# Side-chain swaps in a minibinder for a DUF6922 domain-containing protein

The target is a DUF6922 domain-containing protein from the Parcubacteria group.

Target sequence: MLPNFLQTALWSYDLKKMTKNRYKNLIITQILNFGDWRQLQWLLQNYSAKEIKEVLKNPARGMWRADVINYWEKIFNIRIPKSKALKALWPPYAK

Starting binder sequence: MSKEMREMLKDSKKYYKKAKKAAKNGSKDEKEMAKIAKEVVKLLKGESITIEQAEKFKKEASGLYNENSDQEDFLRVDLLLSLDRILFYLRRNA

In silico complex, binder last:
């Protein structure tokens, strides 16, 4: 069962119906985009760097802001293919 | 000391303990991360850390990369996030 303090990053979801493993991609995506310090620390304690990087390298369509993608590229020292990053942006074609 | 500063200090001590352990038989980069963490704890204790110092530590930490171990890279990422938390606090209270 997910801890209740994640609710503010997962505001439209029922945490009682979610598990860490089944909703991995969604949880990682939401916390990287909207998480506070405590939620980010939980993320790092509950997923591997490989799992987090995989979500970043395959960002879900329309789920990301450009400044967030750029921040995490820099933090994890990875390159996200430009074609994938552009498709992930909200709003579309954001600079 | 504010509540947020006390929490940052507590978390920085926890990080330093982890970084120090990793540095004992670790790479040059792991030893440097522990050195940065030690200095961050010292400056937080004295409530004397500046935006310029934290930015300098962040630049130094960003260059500490170990392609041979995801766990060592996670040590770097955790340090970078901790420094950004400190920077956010300092910029808000400037």
């Amino acid at each position: 069962m997910l801890p209740n303090f994640l609710q503010t990053a997962l505001w439209s979801y029922d945490l009682k119906k979610m598990t860490k493993n089944r909703y991995k991609n969604l949880i990682i995506t939401q916390i990287l985009n909207f998480g506070d310090w405590r939620q980010l620390q939980w993320l790092l304690q509950n997923y591997s760097a490989k799992e987090i990087k995989e979500v970043l390298k395959n960002p879900a369509r329309g789920m990301w802001r450009a400044d967030v993608i750029n921040y995490w590229e820099k933090i994890f020292n990875i390159r996200i293919p430009k074609s994938k990053a552009l498709k992930a942006l909200w709003p579309p074609y954001a600079k | 000391m504010s509540k947020e500063m006390r929490e940052m200090l507590k978390d920085s001590k926890k990080y330093y303990k982890k970084a120090k352990k990793a540095a004992k038989n670790g790479s040059k980069d792991e030893k440097e991360m522990a050195k940065i963490a030690k200095e961050v704890v010292k400056l937080l204790k004295g409530e004397s850390i500046t935006i310029e110092q934290a930015e300098k530590f962040k630049k130094e930490a960003s260059g500490l990369y170990n392609e041979n171990s995801d766990q060592e890279d996670f040590l770097r990422v955790d340090l970078l996030l901790s420094l950004d938390r400190i920077l956010f606090y300092l910029r808000r209270n400037a």

All structures and effects on binding described here are computed, and none has been tested by experiment.

## Y65Q and D70E

The binder's Y65, in a loop, rests against target N77. Its D70, in helix 4, only grazes target A49, K50 and K53. Applied to this binder, Y65Q with D70E is predicted to be beneficial for binding, and the variant becomes the best design so far.

Q65 hardly reaches N77 and E70 finds no lasting partner, although binder L81 now meets target W37. The contacts at the swapped positions do not explain the gain.

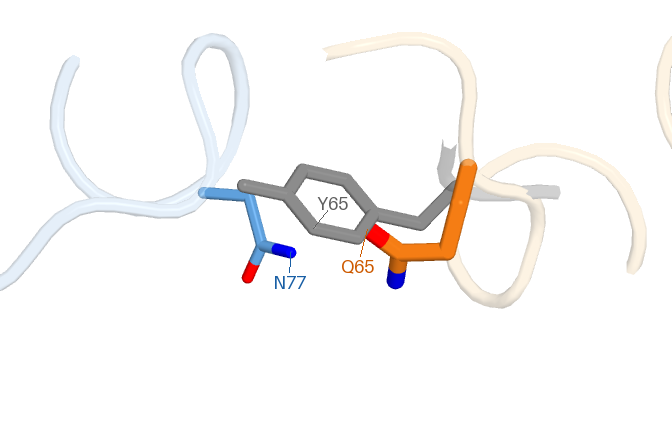
Y65Q beside target N77, with the old side chain gray, the new one orange and target residues blue. Here and below, any dashes link polar atoms that lie close in one sampled model; the discussion ignores those that don't recur across predictions.

## Q65Y and F74M

Binder Q65 merely brushes target N77, while F74, in helix 4, lies against target L44, S48, A49, I52 and F76. Basically, Q65Y with F74M pushes predicted binding sharply upward, and both swaps are carried forward.

The restored tyrosine packs against N77 and hydrogen-bonds to target K53. M74 keeps to L44, S48 and A49. Binder E70 now settles against S48 and A49 and bonds to the A49 backbone, while L81 leaves W37. Flexible methionine may let this end of the helix seat better than a rigid ring does, but the credit cannot be divided between the swaps.

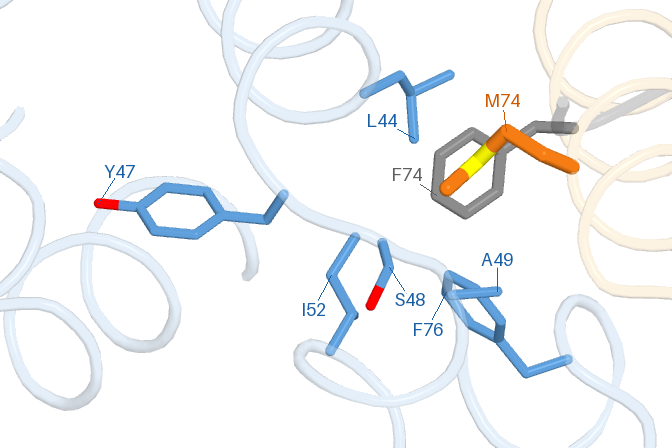
F74M among target L44, Y47, S48, A49, I52 and F76.

## Y65N and V77Y

Binder Y65 touches target K53 and N77, and V77, in helix 4, fits against the hydrophobic L44, I75 and F76 of the target. The Y65N, V77Y variant is predicted to bind far less strongly and is set aside.

N65 makes no stable contact, and Y77 reaches A49 in place of L44. Hydrogen bonds vanish between binder D11 and target W37, binder R76 and the target I75 backbone, and binder D78 and target Q41. Such scattered losses suggest that the bulky ring displaces the helix, though the loop swap may contribute.

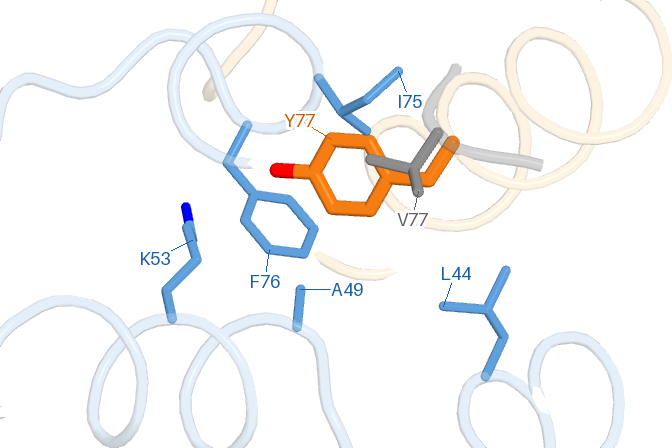
V77Y with target L44, A49, K53, I75 and F76.

## D11E and E70K

D11, in binder helix 1, hydrogen-bonds to target W37. Binder E70 lies against target S48 and A49 and bonds to the backbone of A49 and K50. Applied together, D11E and E70K are predicted to be highly detrimental to binding, and neither is kept.

E11 scarcely touches W37, and K70 has no steady partner. Binder D78 loses target Q41 and L44, while L81 picks up W37 and L40. A49 and K50 lie at the start of a target helix, where exposed backbone NH groups typically welcome a carboxylate. Lysine cannot accept those bonds and may also be repelled by K50.

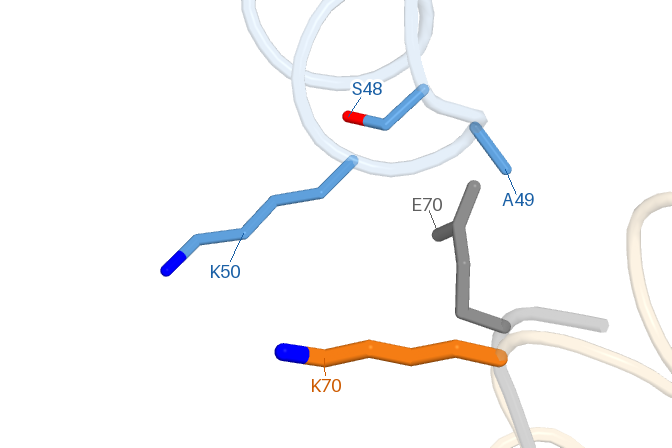
E70K next to target S48, A49 and K50.

## D73E and M74S

In helix 4, binder D73 touches target A49 and forms a salt bridge with K53, while M74 covers L44, S48 and A49. Basically, D73E with M74S drives modeled binding steeply downward, so the best design so far stands.

E73 preserves the salt bridge, though not the packing on A49, and S74 only skims A49. The likelier cause is that small, polar serine leaves the surface around L44 uncovered.

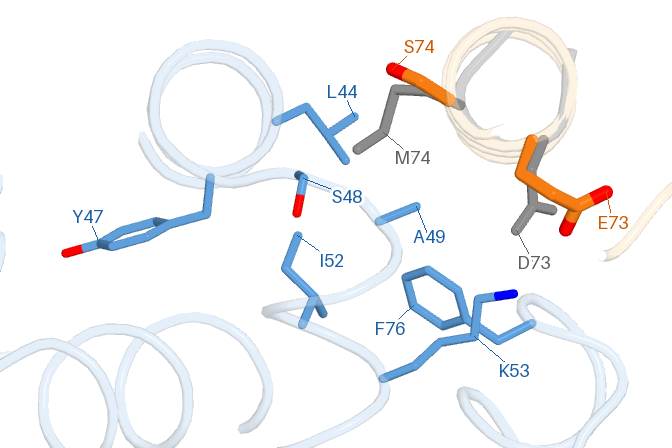
M74S and D73E with target L44, Y47, S48, A49, I52, K53 and F76.

## Y65S and D78Y

Binder Y65 contacts target K53 and N77. D78, in helix 4, hydrogen-bonds to target Q41 and leans on L44. The Y65S, D78Y variant is expected to bind about as strongly as the best design so far and is not adopted.

S65 loses the tyrosine's contacts, but neighboring binder N66 bonds to N77. Y78 retains Q41 and L44 and adds W37, which binder L81 also reaches. Gains may offset losses, or both positions may simply be tolerant.

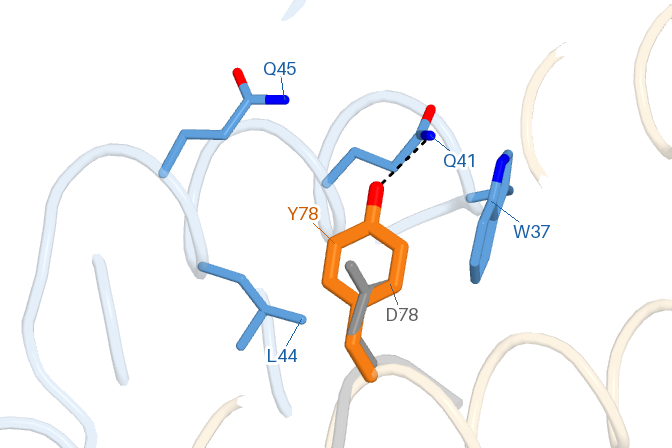
D78Y with target W37, Q41, L44 and Q45.

## L81K and S82A

Binder L81, in helix 4, nestles against target Y71, W72 and I75, whereas S82 just brushes target W37. Applied to this binder, L81K with S82A is predicted to be very harmful to binding and is dropped.

The binder takes a different pose, with K81 against target M63 and A82 lacking a lasting contact. The cost of burying a charge in the aromatic patch probably outweighs any effect of trimming the serine.

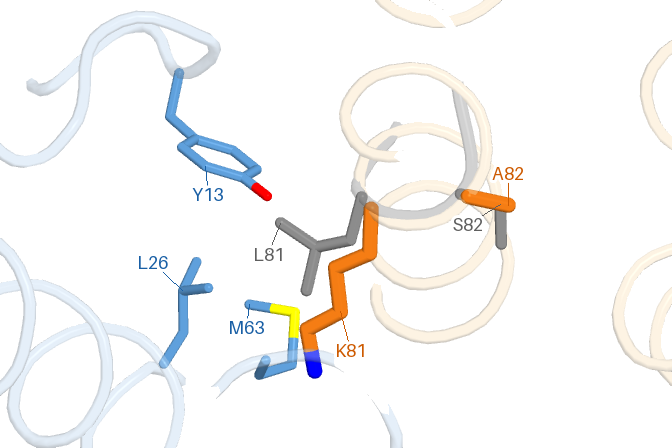
L81K and S82A near target Y13, L26 and M63, with the old binder laid onto the new pose.

## L81T and D84E

Binder L81 sits against target Y71, W72 and I75. One helical turn along, D84 packs against Y71 and hydrogen-bonds to it. Basically, L81T with D84E sends predicted binding far downward, and the pair is discarded.

The model cannot place this binder reliably, so no new contacts can be read. Threonine may be too short and polar to replace leucine, and the longer acid may be misaligned with Y71.

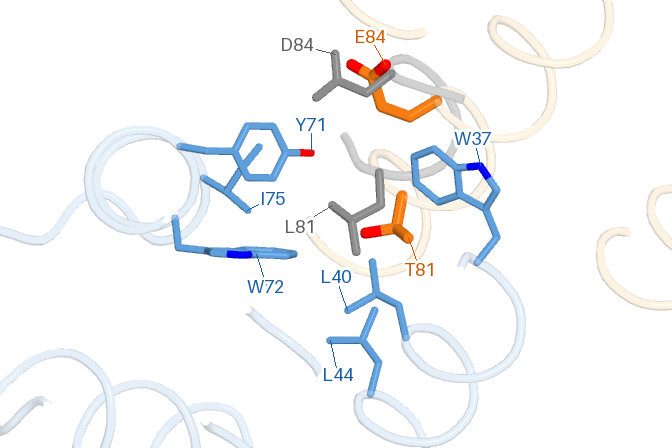
L81T and D84E with target W37, L40, L44, Y71, W72 and I75.

## M74F and V77E

Binder M74 and V77 both touch target L44, with M74 extending to S48 and A49, and V77 to I75 and F76. The M74F, V77E variant is predicted to bind much less strongly and is not carried forward.

No dependable pose emerges. The starting design docks with F74, so suspicion falls mainly on E77, which would bring a charge onto a hydrophobic surface. Reversing the methionine swap may add to the cost.

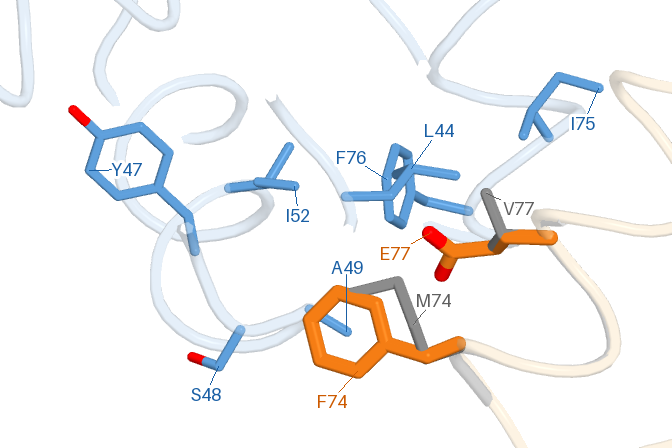
V77E and M74F with target L44, Y47, S48, A49, I52, I75 and F76, the variant laid onto the earlier design's pose.

## Y15F and E70D

Y15, in binder helix 1, has no regular contact with the target. Binder E70 packs against target S48 and A49 and bonds to the backbone of A49 and K50. Applied to this binder, Y15F with E70D is predicted to be neutral for binding, so Y15 and E70 stay.

F15 is likewise uninvolved, and D70 reproduces the glutamate's contacts. In this design, the carboxylate appears to matter more than the length of the chain that carries it.

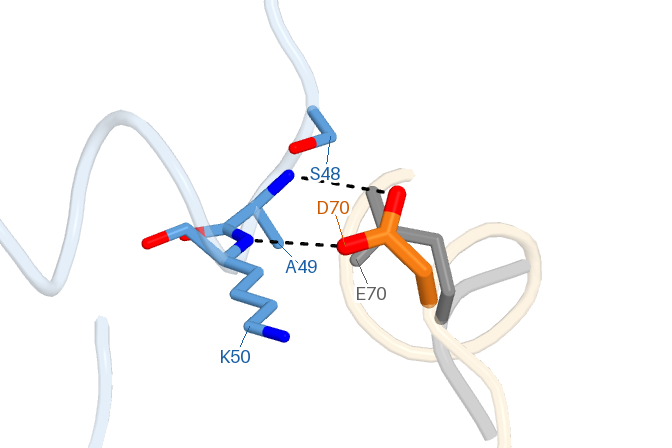
E70D beside target S48, A49 and K50.

## D73G and L81Y

Binder D73 touches target A49 and pairs with K53, while L81 occupies the patch formed by target Y71, W72 and I75. Basically, D73G with L81Y pulls computed binding a long way down, and neither swap is retained.

The complex has no trustworthy pose. Glycine gives up the salt bridge and tends to loosen helices, while tyrosine may be too large for the leucine's site. Either could be responsible.

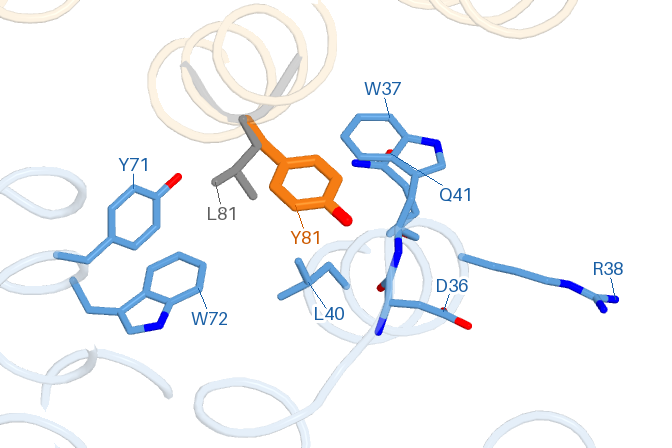
L81Y with target D36, W37, R38, L40, Q41, Y71 and W72, the variant laid onto the earlier design's pose.

## E70H and S82Y

Binder E70 engages the target from S48 to K50, including its backbone, and S82 lies at the fringe of target W37. The E70H, S82Y variant is expected to bind far less strongly and is passed over.

H70 touches only K50 and makes none of the backbone bonds, while Y82 packs against W37. The new aromatic contact seemingly fails to repay the loss of the carboxylate, though the added bulk could itself be unfavorable.

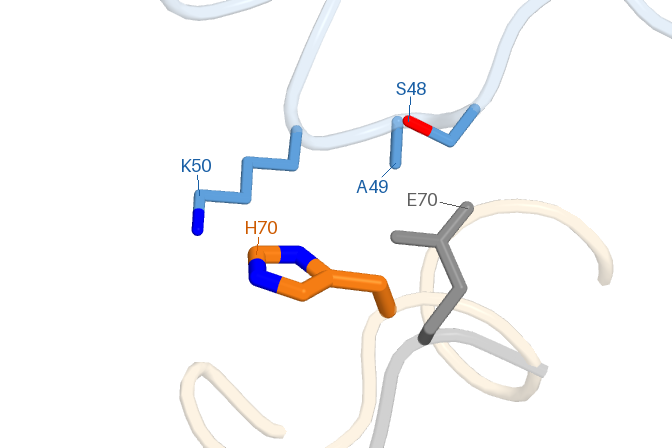
E70H with target S48, A49 and K50.

## L81T and D84Y

Binder L81 and D84 converge on target Y71, the leucine also touching W72 and I75 and the aspartate supplying a hydrogen bond. Applied together, L81T and D84Y are predicted to be strongly detrimental to binding, leaving the best design so far unchanged.

Again the binder's placement is uncertain. T81 has now fared badly alongside both an acid and an aromatic at 84, which points toward loss of the leucine without clearing either partner swap.

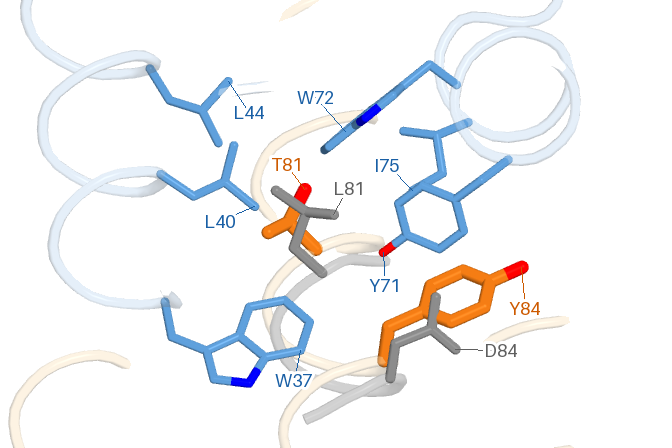
L81T and D84Y with target W37, L40, L44, Y71, W72 and I75.

## M74G and R76K

Binder M74 lies over target L44, S48 and A49, and R76, in helix 4, hydrogen-bonds to the backbone of target I75. Basically, M74G with R76K pushes predicted binding well downward, and the variant is abandoned.

The model settles on no credible arrangement. Lysine keeps the arginine's charge, whereas glycine removes the methionine's packing altogether. As with serine, an underfilled position 74 is the more plausible cause.

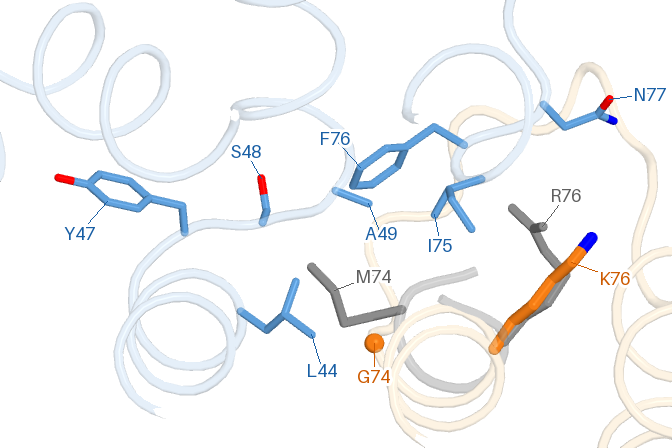
M74G and R76K with target L44, Y47, S48, A49, I75, F76 and N77, the variant laid onto the earlier design's pose.

## D73E and R76I

Binder D73 contacts target A49 and K53, and R76 bonds to the target backbone at I75. The D73E, R76I variant is predicted to bind roughly as strongly and does not replace the best design so far.

E73 keeps both the packing and the salt bridge. I76 has no lasting contact and binder M74 slips off S48, but binder Y65 now bonds to the I75 backbone and packs against target I75 and F76. The tyrosine may be compensating for the arginine. The tolerance of E73 also supports blaming serine in the earlier D73E, M74S variant.

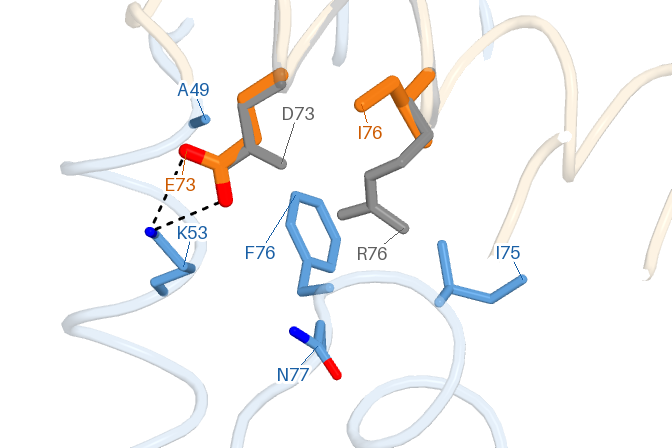
D73E and R76I with target A49, K53, I75, F76 and N77.

## D78Q and S82T

Binder D78 hydrogen-bonds to target Q41 and touches L44, while S82 grazes target W37. Applied to this binder, D78Q with S82T is predicted to be beneficial for binding, and this becomes the best design so far.

Q78 keeps the bond to Q41 without the L44 contact, T82 still only grazes W37, and binder L81 gains packing against W37. A neutral amide may be easier to bury than a carboxylate beside this hydrophobic surface, but the contacts explain little and neither swap is isolated.

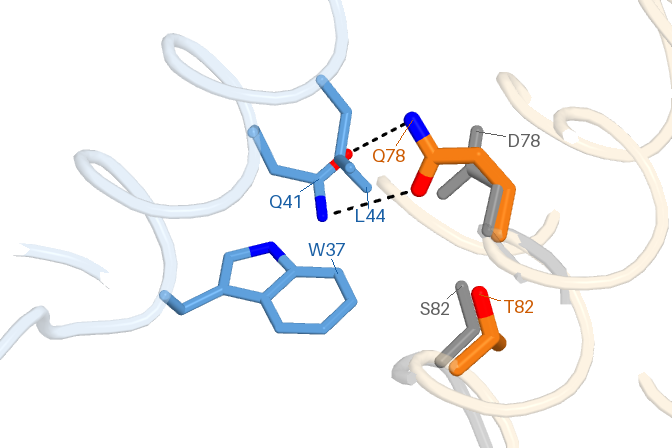
D78Q and S82T with target W37, Q41 and L44.

## Y65M and D84R

In the updated design, binder Y65 rests on target N77, and D84 both packs against and hydrogen-bonds to target Y71. Basically, Y65M with D84R moves modeled binding downward, and the swaps are not kept.

M65 scarcely meets N77. R84 lies against Y71 and I75 without the hydrogen bond, and binder L81 loses touch with Y71. Since position 65 has accepted other residues, the likelier problem is a long arginine intruding on the leucine's packing.

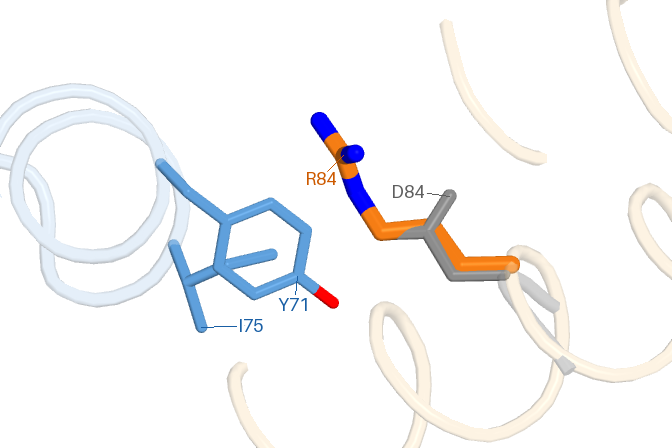
D84R beside target Y71 and I75.

## E70Y and R76N

Binder E70 packs against target S48 and A49 and bonds to the backbone of A49 and K50, while R76 bonds to that of target I75. The E70Y, R76N variant is expected to bind much less strongly and is set aside.

Neither new side chain holds a contact, and binder D73 loses its salt bridge to target K53. Because losing R76 was tolerated alongside D73E, the missing acid at 70 is the stronger suspect, consistent with the lysine and histidine variants.

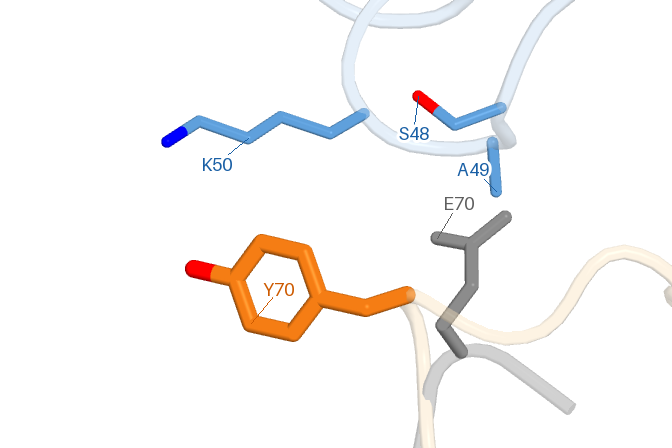
E70Y with target S48, A49 and K50.

## What this target wants from a binder

The best design overall carries D70E, F74M, D78Q and S82T, with tyrosine restored at 65. It has a confidently modeled interface and is predicted to bind far better than the starting design.

Final binder sequence: MSKEMREMLKDSKKYYKKAKKAAKNGSKDEKEMAKIAKEVVKLLKGESITIEQAEKFKKEASGLYNENSEQEDMLRVQLLLTLDRILFYLRRNA

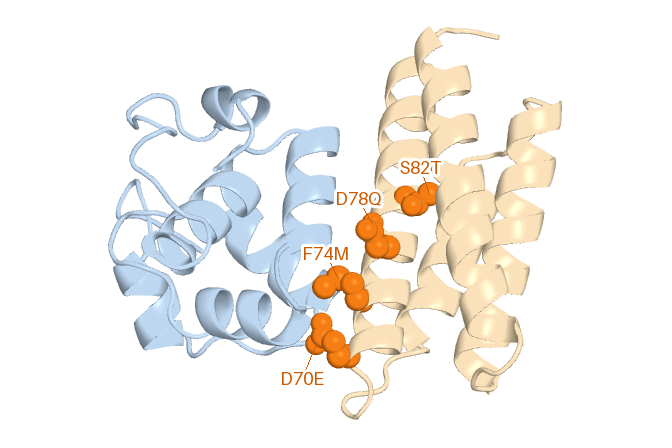
The whole final complex, with the target pale blue, the binder pale orange and side chains that differ from the start as orange spheres.

The predictions favor a hydrophobic stripe along binder helix 4: methionine at 74 against target L44, S48 and A49, compact valine at 77 against I75 and F76, L80 against I75, and leucine at 81 against W37, Y71, W72 and I75. Variants that shrink 74 to serine or glycine, put tyrosine or glutamate at 77, or replace L81 all fare much worse, though each includes a second swap.

Around that stripe, the predictions favor well-placed polar groups. Either acid serves at binder 70, facing the target backbone at A49 and K50, and at 73, facing K53. Glutamine at 78, adopted together with threonine at 82, bonds to target Q41, and aspartate at 84 bonds to target Y71. Binder D11 and R85 flank target W37, while positions 65 and 76 appear more forgiving. The changes to avoid, on these predictions, are losing the acid at 70 and bringing charge, excess bulk or gaps into the hydrophobic stripe.